Interviewer: The site on this PH domain-containing protein is mostly helical, with aromatic side chains among acidic and basic ones, so a nanobody has to cover greasy rings while accommodating both kinds of charge.

The target sequence is: MERLLSHSITPTDKPEWLLKLQRAINQGYSLRGIENSEKGWRELKDFVDWFIYKLYDRRDIMVRSRITSCLMVEDGQTQLLIKRNGKLIQTYYISK

The starting nanobody is: QVQLVESGGGMVQPGGSLRLSCAASGFTFDNFFDSWVRRAPGKGPEWVSTILDRFAFIDYADSVKGRFTISRDNAKNTLYLQMNSLKPEDTALYYCAKNRMSQPEEYQYWGQGTQVTVSS

The predicted pose of the binder on its target:
């Protein structure tokens, strides 16, 4: 049974926007799943990129903070990575 | 042929309520963000609220949180904005707008707008 899992690299202080994003991703996965394919992962990345864009547009984060996302495939496993100022803060992946 | 048509605007006293509707036609995709954007006299466009069913995502501008509620009726392909506790500063032309999830910088479709006027 596949599950969407997440891992946070910042163990103490998760910003509110990250918690909001995580809730939205978990709700979306619970409603319709995320296809474990190039198309499904692109859909998730597009949502995350839109969410990040809105943070800057609404000034919910400091302008000097650089939040980015990327997809990484290693050993047949895809992960969505979220970085702040080049440092990994969050990953998402689907377990078997 | 994509069309968005807003309705439900009008004049209301401060503290009053209005419900805006946006009927959409020609859309066959679930991967669009639905947003309300308003333009007050002499000002540029201001984002009000967004909903995306795919991720059960809803968000609001700080100026309207707690007073406005965005929703969709997917069977009717209609977007709503319930506006309560209206203030004079909410006076604006209200547009519904849609953008593809992959193009976050630009709204691809706009309605004509519906006027909301809040005054004594």

How do they meet?

Designer: All structures and binding effects here are computed rather than measured. Numbering runs sequentially along each chain, not by an antibody scheme. The binder's CDR2 lays Phe55 and Phe57 against target Phe47 and its neighbours, while its Arg54 and Asp59 form salt bridges. CDR1, CDR3 and the framework add further contacts.

Interviewer: Does L52V+N99Q make this a better or a worse binder?

Designer: A better one, by prediction, and it becomes the working design. Binder Leu52 rests on target Phe47, whereas Val52 also meets Trp50. In CDR3, Asn99 only grazes that tryptophan, but the longer Gln99 hydrogen-bonds to it. Binder Asp53 also gains a salt bridge to target Arg32, though binder Phe33 and Arg54 shed some contacts. Either change could be responsible.

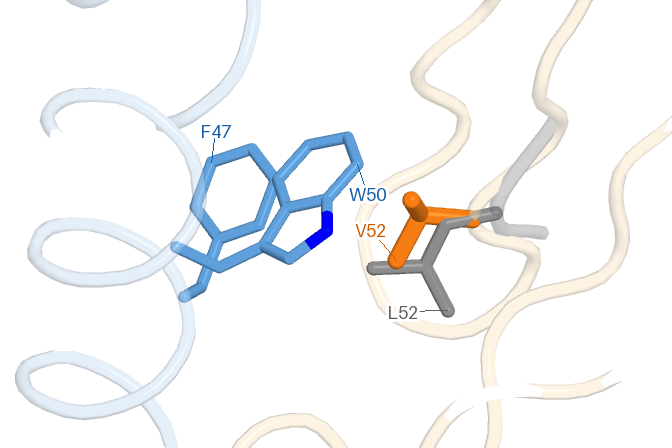
L52V beside target Phe47 and Trp50, with the old side chain gray, the new one orange and target residues blue. The close-ups each come from a single predicted structure, whose polar contacts are dashed; the text follows the consensus of the predictions, so the two can differ.

Interviewer: Would R54P+S102F hurt how the binder sticks?

Designer: Yes, it's predicted to hurt badly, leaving no reliable placement. Binder Arg54 pairs with target Glu43 and hydrogen-bonds to the Gly33 backbone, and proline's side chain can do neither. Phe102 also adds bulk where the binder's serine skims target Asp46, so the blame may be shared.

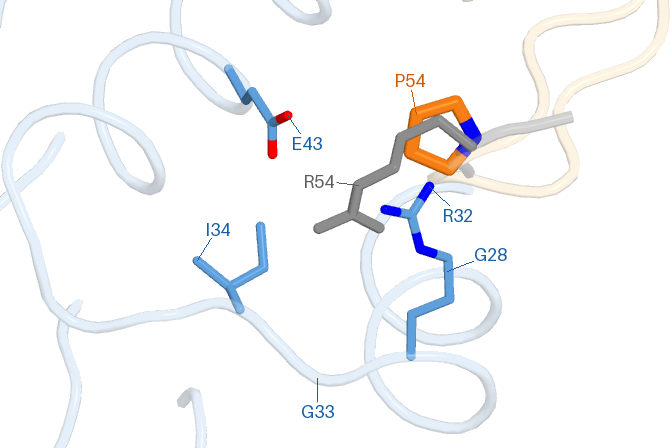
R54P with target Arg32, Gly33 and Glu43.

Interviewer: Would V52N+F55Y+M101L compromise its hold?

Designer: Yes, severely in the prediction, with no trustworthy complex. Binder Val52, Phe55 and Met101 all lie against target Phe47. Adding an amide and a hydroxyl around that ring may be costly, but this round can't separate the changes.

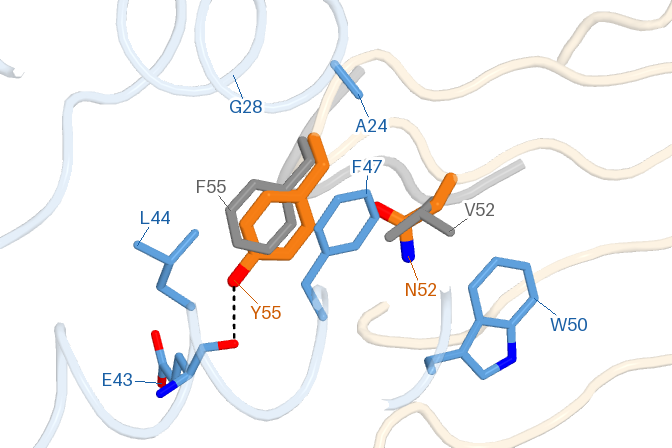
F55Y and V52N with target Gly28, Leu44, Phe47 and Trp50.

Interviewer: Does A56G+E105Y make it a weaker binder?

Designer: Not weaker, just about equivalent as modelled, so the working design stays. Binder Ala56 leans on target Gln27, while glycine only brushes Gln27 and Arg32. In CDR3, Tyr105 meets target Tyr53 as the glutamate does, suggesting that this contact needs no charge.

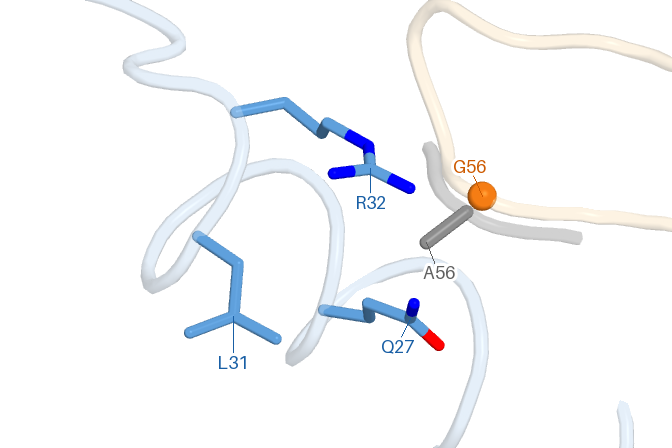
A56G near target Gln27, Leu31 and Arg32.

Interviewer: Would F33L+Q99A help or hurt the interaction?

Designer: Neither, really, by prediction, and the pair isn't kept. Leucine preserves CDR1's contact with target Trp50. Binder Ala99 loses the hydrogen bond to that ring, but binder Met101 now settles against it, perhaps compensating.

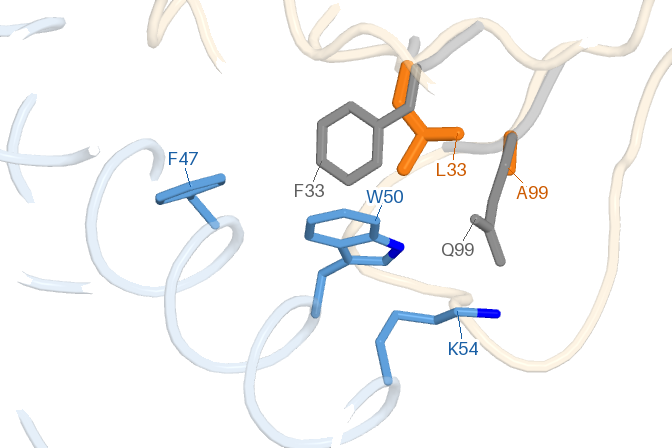
F33L and Q99A with target Phe47, Trp50 and Lys54.

Interviewer: Is the binder better or worse with F33A+V52N?

Designer: Neither; predicted binding stays comparable, and the working design stands. Binder Ala33 still reaches target Trp50, while Asn52 keeps target Phe47 but loses Trp50. Binder Gln99 gains a hydrogen bond to target Lys54, Met101 gains target Trp50, and Phe55 leaves target Gly28. So Asn52 is tolerable, at least alongside Ala33.

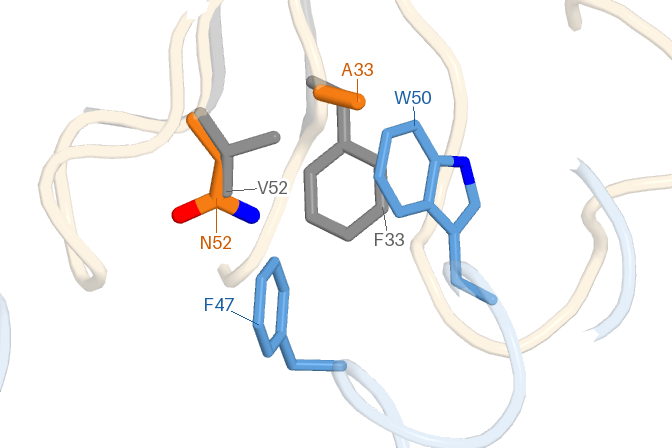
V52N and F33A beside target Phe47 and Trp50.

Interviewer: Would F55L+F57L+E105D hurt how it sticks?

Designer: Yes, a large loss is predicted, with no dependable docking. Binder Phe55 covers target Gly28, Leu44 and Phe47, and binder Phe57 spans target Lys20, Ala24, Phe47, Trp50 and Phe51. Leucines are greasy too, but probably can't fill the space of those broad rings. Shortening binder Glu105, which touches target Tyr53, may contribute.

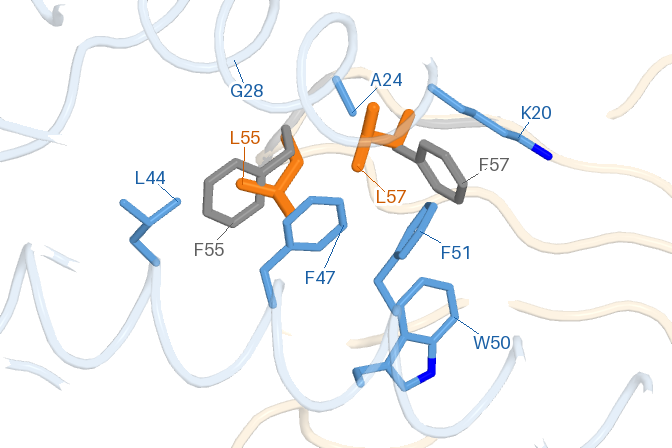
F57L and F55L, laid onto the earlier design's pose, with target Ala24, Leu44, Phe47, Trp50 and Phe51.

Interviewer: Is T50V+F55I likely to loosen the hold?

Designer: Yes, greatly, according to the prediction, which finds no convincing arrangement. Binder Thr50 sits against target Trp50, and valine removes its hydroxyl. Isoleucine replaces the flat Phe55 ring with a branched shape that may fit poorly against the target helix at Gly28. Either could matter.

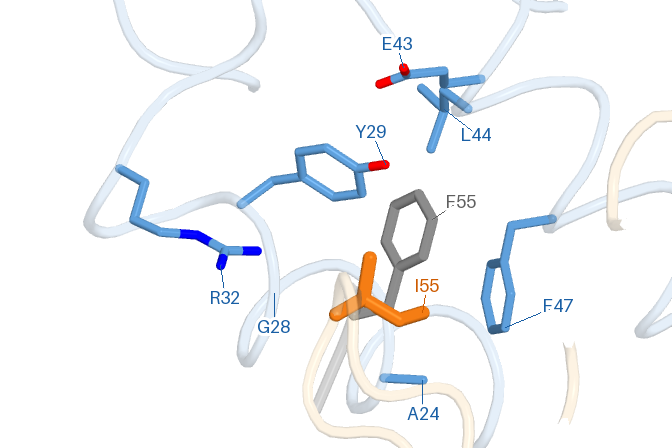
F55I among target Gly28, Leu44 and Phe47.

Interviewer: Does V52K+S102G weaken the binder?

Designer: Yes, it's predicted to be far weaker, and its position becomes uncertain. Binder Val52 nestles against target Phe47 and Trp50, plausibly a poor home for a long, charged lysine. Gly102 removes a side chain that hardly meets target Asp46, though it could also make CDR3 floppier.

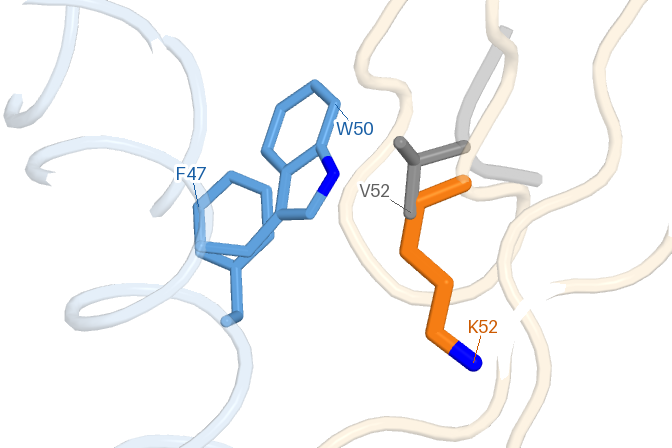
V52K beside target Phe47 and Trp50.

Interviewer: Would M101L+S102A help or hurt?

Designer: Help, the prediction says, and both join the working design. Binder Met101 lies on target Asp46 and Phe47, whereas Leu101 merely grazes Asp46, as residue 102 does before and after. Binder Phe55 gains target Ile34, and Ala56 loses its packing against target Gln27. These contacts don't readily explain the gain.

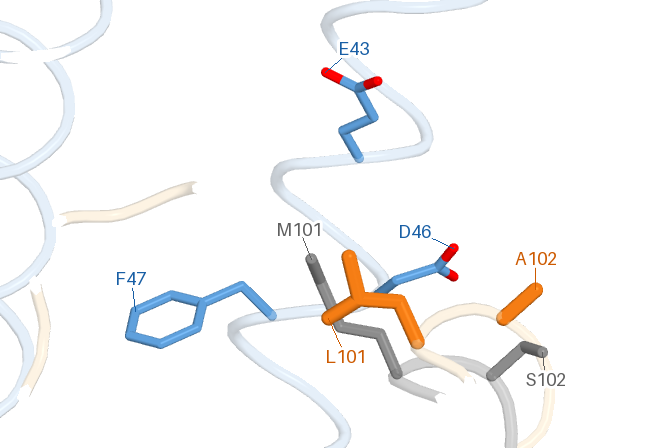
M101L and S102A with target Glu43, Asp46 and Phe47.

Interviewer: Does Q99F+L101N give a better or a worse binder?

Designer: A worse one, as computed, so it's set aside. In the current working design, binder Gln99 has no stable target contact, and phenylalanine finds none either. Asn101 loses leucine's light touch on target Asp46. Binder Phe55 lets go of target Ile34, which may matter, although binder Phe33 picks up target Asp46 and Phe47.

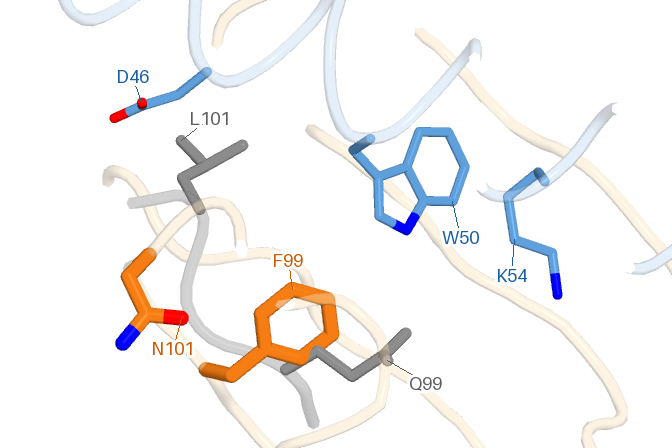
L101N and Q99F with target Asp46, Trp50 and Lys54.

Interviewer: Would V52I+R54Y+D59E hurt its grip?

Designer: Yes, it's predicted to hurt greatly, and no clear binding mode emerges. Tyrosine can't replace binder Arg54's salt bridge to target Glu43. Binder Asp59 pairs with target Lys20 and Arg58, and glutamate keeps the charge but alters the reach. Ile52 adds bulk by target Phe47 and Trp50. Any of these might contribute.

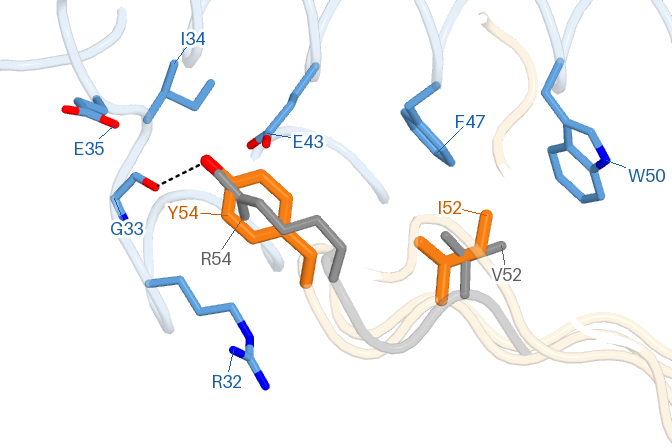
R54Y and V52I with target Gly33, Glu43, Phe47 and Trp50.

Interviewer: Would A56L+E105L compromise the hold?

Designer: Yes, the modelled hold weakens. Binder Ala56 now touches target Leu31 and makes a backbone hydrogen bond to target Gln27; leucine keeps only the Leu31 contact. Binder Leu105 loses glutamate's faint contact with target Tyr53. The extra hydrophobic surface apparently finds nothing new to cover.

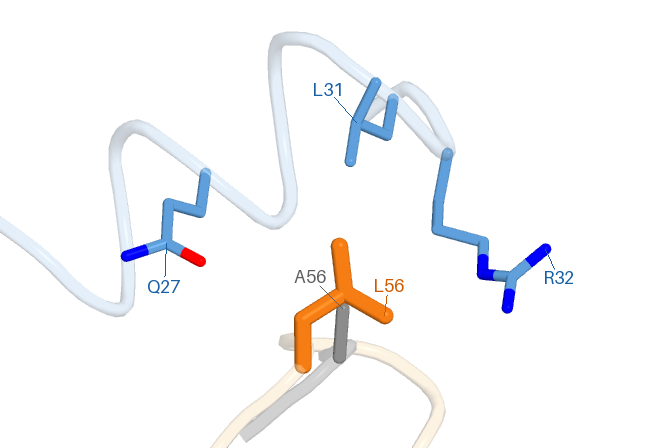
A56L near target Gln27, Leu31 and Arg32.

Interviewer: Is the binder weaker with R54K+F55L?

Designer: Yes, far weaker by prediction, without a credible bound structure. Lysine keeps the charge, but may not bridge target Glu43 and the Gly33 backbone as arginine's forked head does. Leucine removes the binder ring that now touches target Gly28, Ile34, Glu43, Leu44 and Phe47.

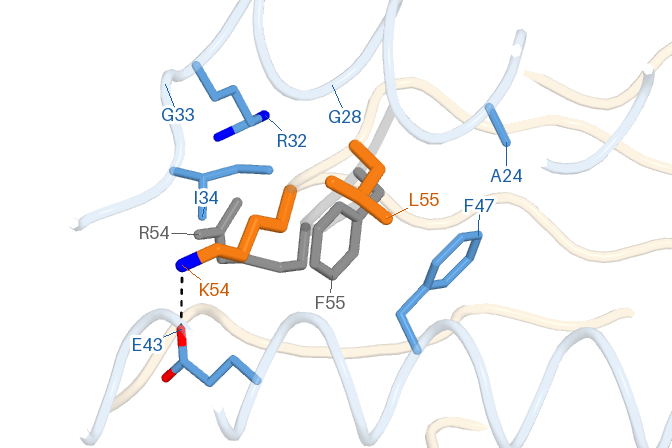
F55L and R54K with target Gly28, Gly33, Ile34, Glu43 and Phe47.

Interviewer: Would R54Y+F55L help or hurt the interaction?

Designer: Hurt, and heavily, in the prediction; again the binder can't be placed reliably. The same contacts are at stake, now without a positive charge facing target Glu43. Since this round and the previous one share F55L, neither tells us what replacing binder Arg54 alone costs.

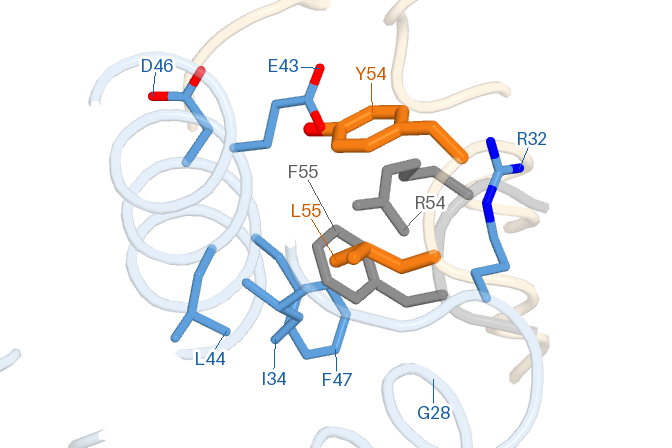
F55L and R54Y with target Ile34, Glu43, Leu44 and Phe47.

Interviewer: Does N31H+F57W turn it into a better or a worse binder?

Designer: A much worse one, as modelled, with no settled docking. Binder Asn31, in CDR1, only skims target Glu43, whereas Phe57 sits among target Ala24, Phe47, Trp50 and Phe51. Crowding by the larger tryptophan seems the likelier cause.

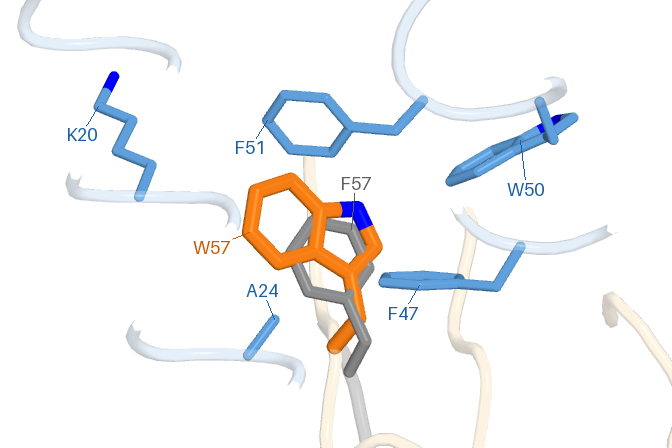
F57W among target Ala24, Phe47, Trp50 and Phe51.

Interviewer: Would F57W+Q99L hurt how it sticks?

Designer: Yes, the predicted loss is large. Binder Trp57 touches the same target residues as phenylalanine, and position 99 stays out of steady contact. Binder Asp59 loses its salt bridge to target Lys20 and Phe55 loses target Ile34, though binder Phe33 and Ala56 gain packing. With both Trp57 variants faring poorly, I infer that the bigger ring disturbs the surrounding fit.

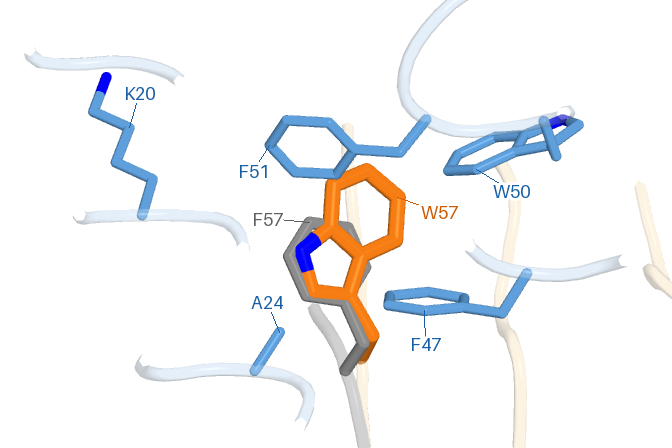
F57W with target Lys20, Ala24, Phe47, Trp50 and Phe51.

Interviewer: Would N31H+F33A+L101M compromise the hold?

Designer: Unlikely; the predicted hold tightens greatly, and this becomes the working design. Binder His31 grazes target Glu43 as asparagine does, and Ala33 keeps target Trp50. Where Leu101 only brushes target Asp46, Met101 lies across Asp46, Phe47 and Trp50. Binder Arg54 moves its hydrogen bond from the backbone of target Gly33 to that of Arg32 and meets Ile34, while binder Phe55 trades target Glu43 for Ala24. The small Ala33 may make room for methionine, but no change is isolated.

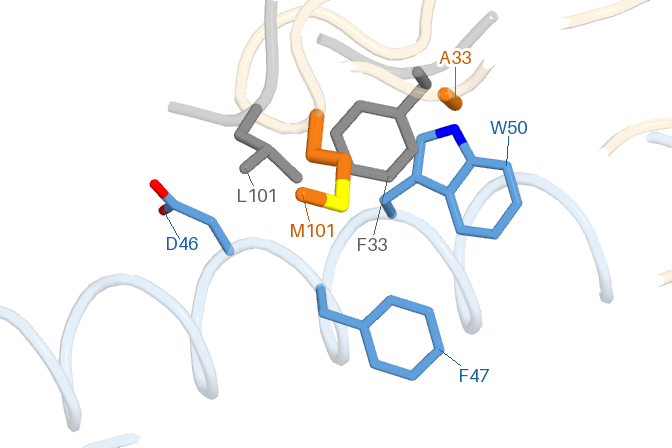
L101M and F33A with target Asp46, Phe47 and Trp50.

Interviewer: Which design ranks best overall?

Designer: That last one, predicted to bind far better than the start. It carries N31H+F33A+L52V+N99Q+S102A, with methionine back at 101.

Its sequence is: QVQLVESGGGMVQPGGSLRLSCAASGFTFDHFADSWVRRAPGKGPEWVSTIVDRFAFIDYADSVKGRFTISRDNAKNTLYLQMNSLKPEDTALYYCAKQRMAQPEEYQYWGQGTQVTVSS

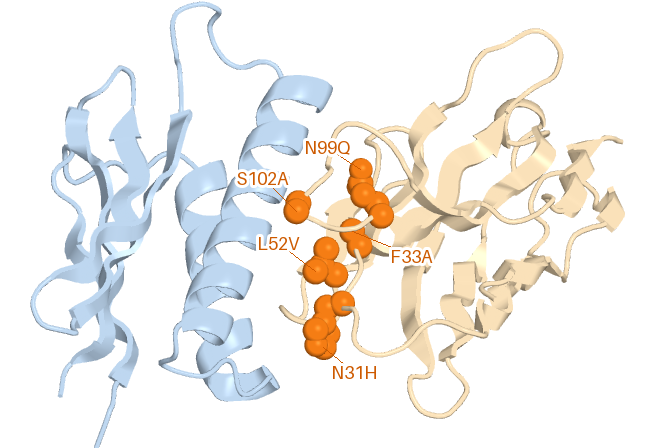
The whole final complex, with the target pale blue, the binder pale orange and side chains that differ from the start as orange spheres.

Interviewer: What does this target want from a binder?

Designer: The predictions favor close nonpolar packing around target Phe47 and Trp50, carried largely by CDR2. On the binder, that means phenylalanines at 55 and 57 and a compact residue such as valine at 52. Flexible Met101 covers the same target rings from CDR3 and does best in the design with Ala33 and His31, although leucine there also features in a gain.

Around that core, they favor matched charges: binder Arg54 with target Glu43, binder Asp53 with target Arg32, and binder Asp59 with target Lys20. Binder Gln99 offers hydrogen bonds to target Trp50 and Lys54, and binder Pro104 and Glu105 cover target Tyr53, though positions 99 and 105 tolerate some substitution.

They disfavor variants that replace binder Arg54, put lysine at 52, or exchange either CDR2 phenylalanine for an aliphatic side chain or a larger aromatic one. Because the changes always come in groups, these preferences for single positions remain inferences.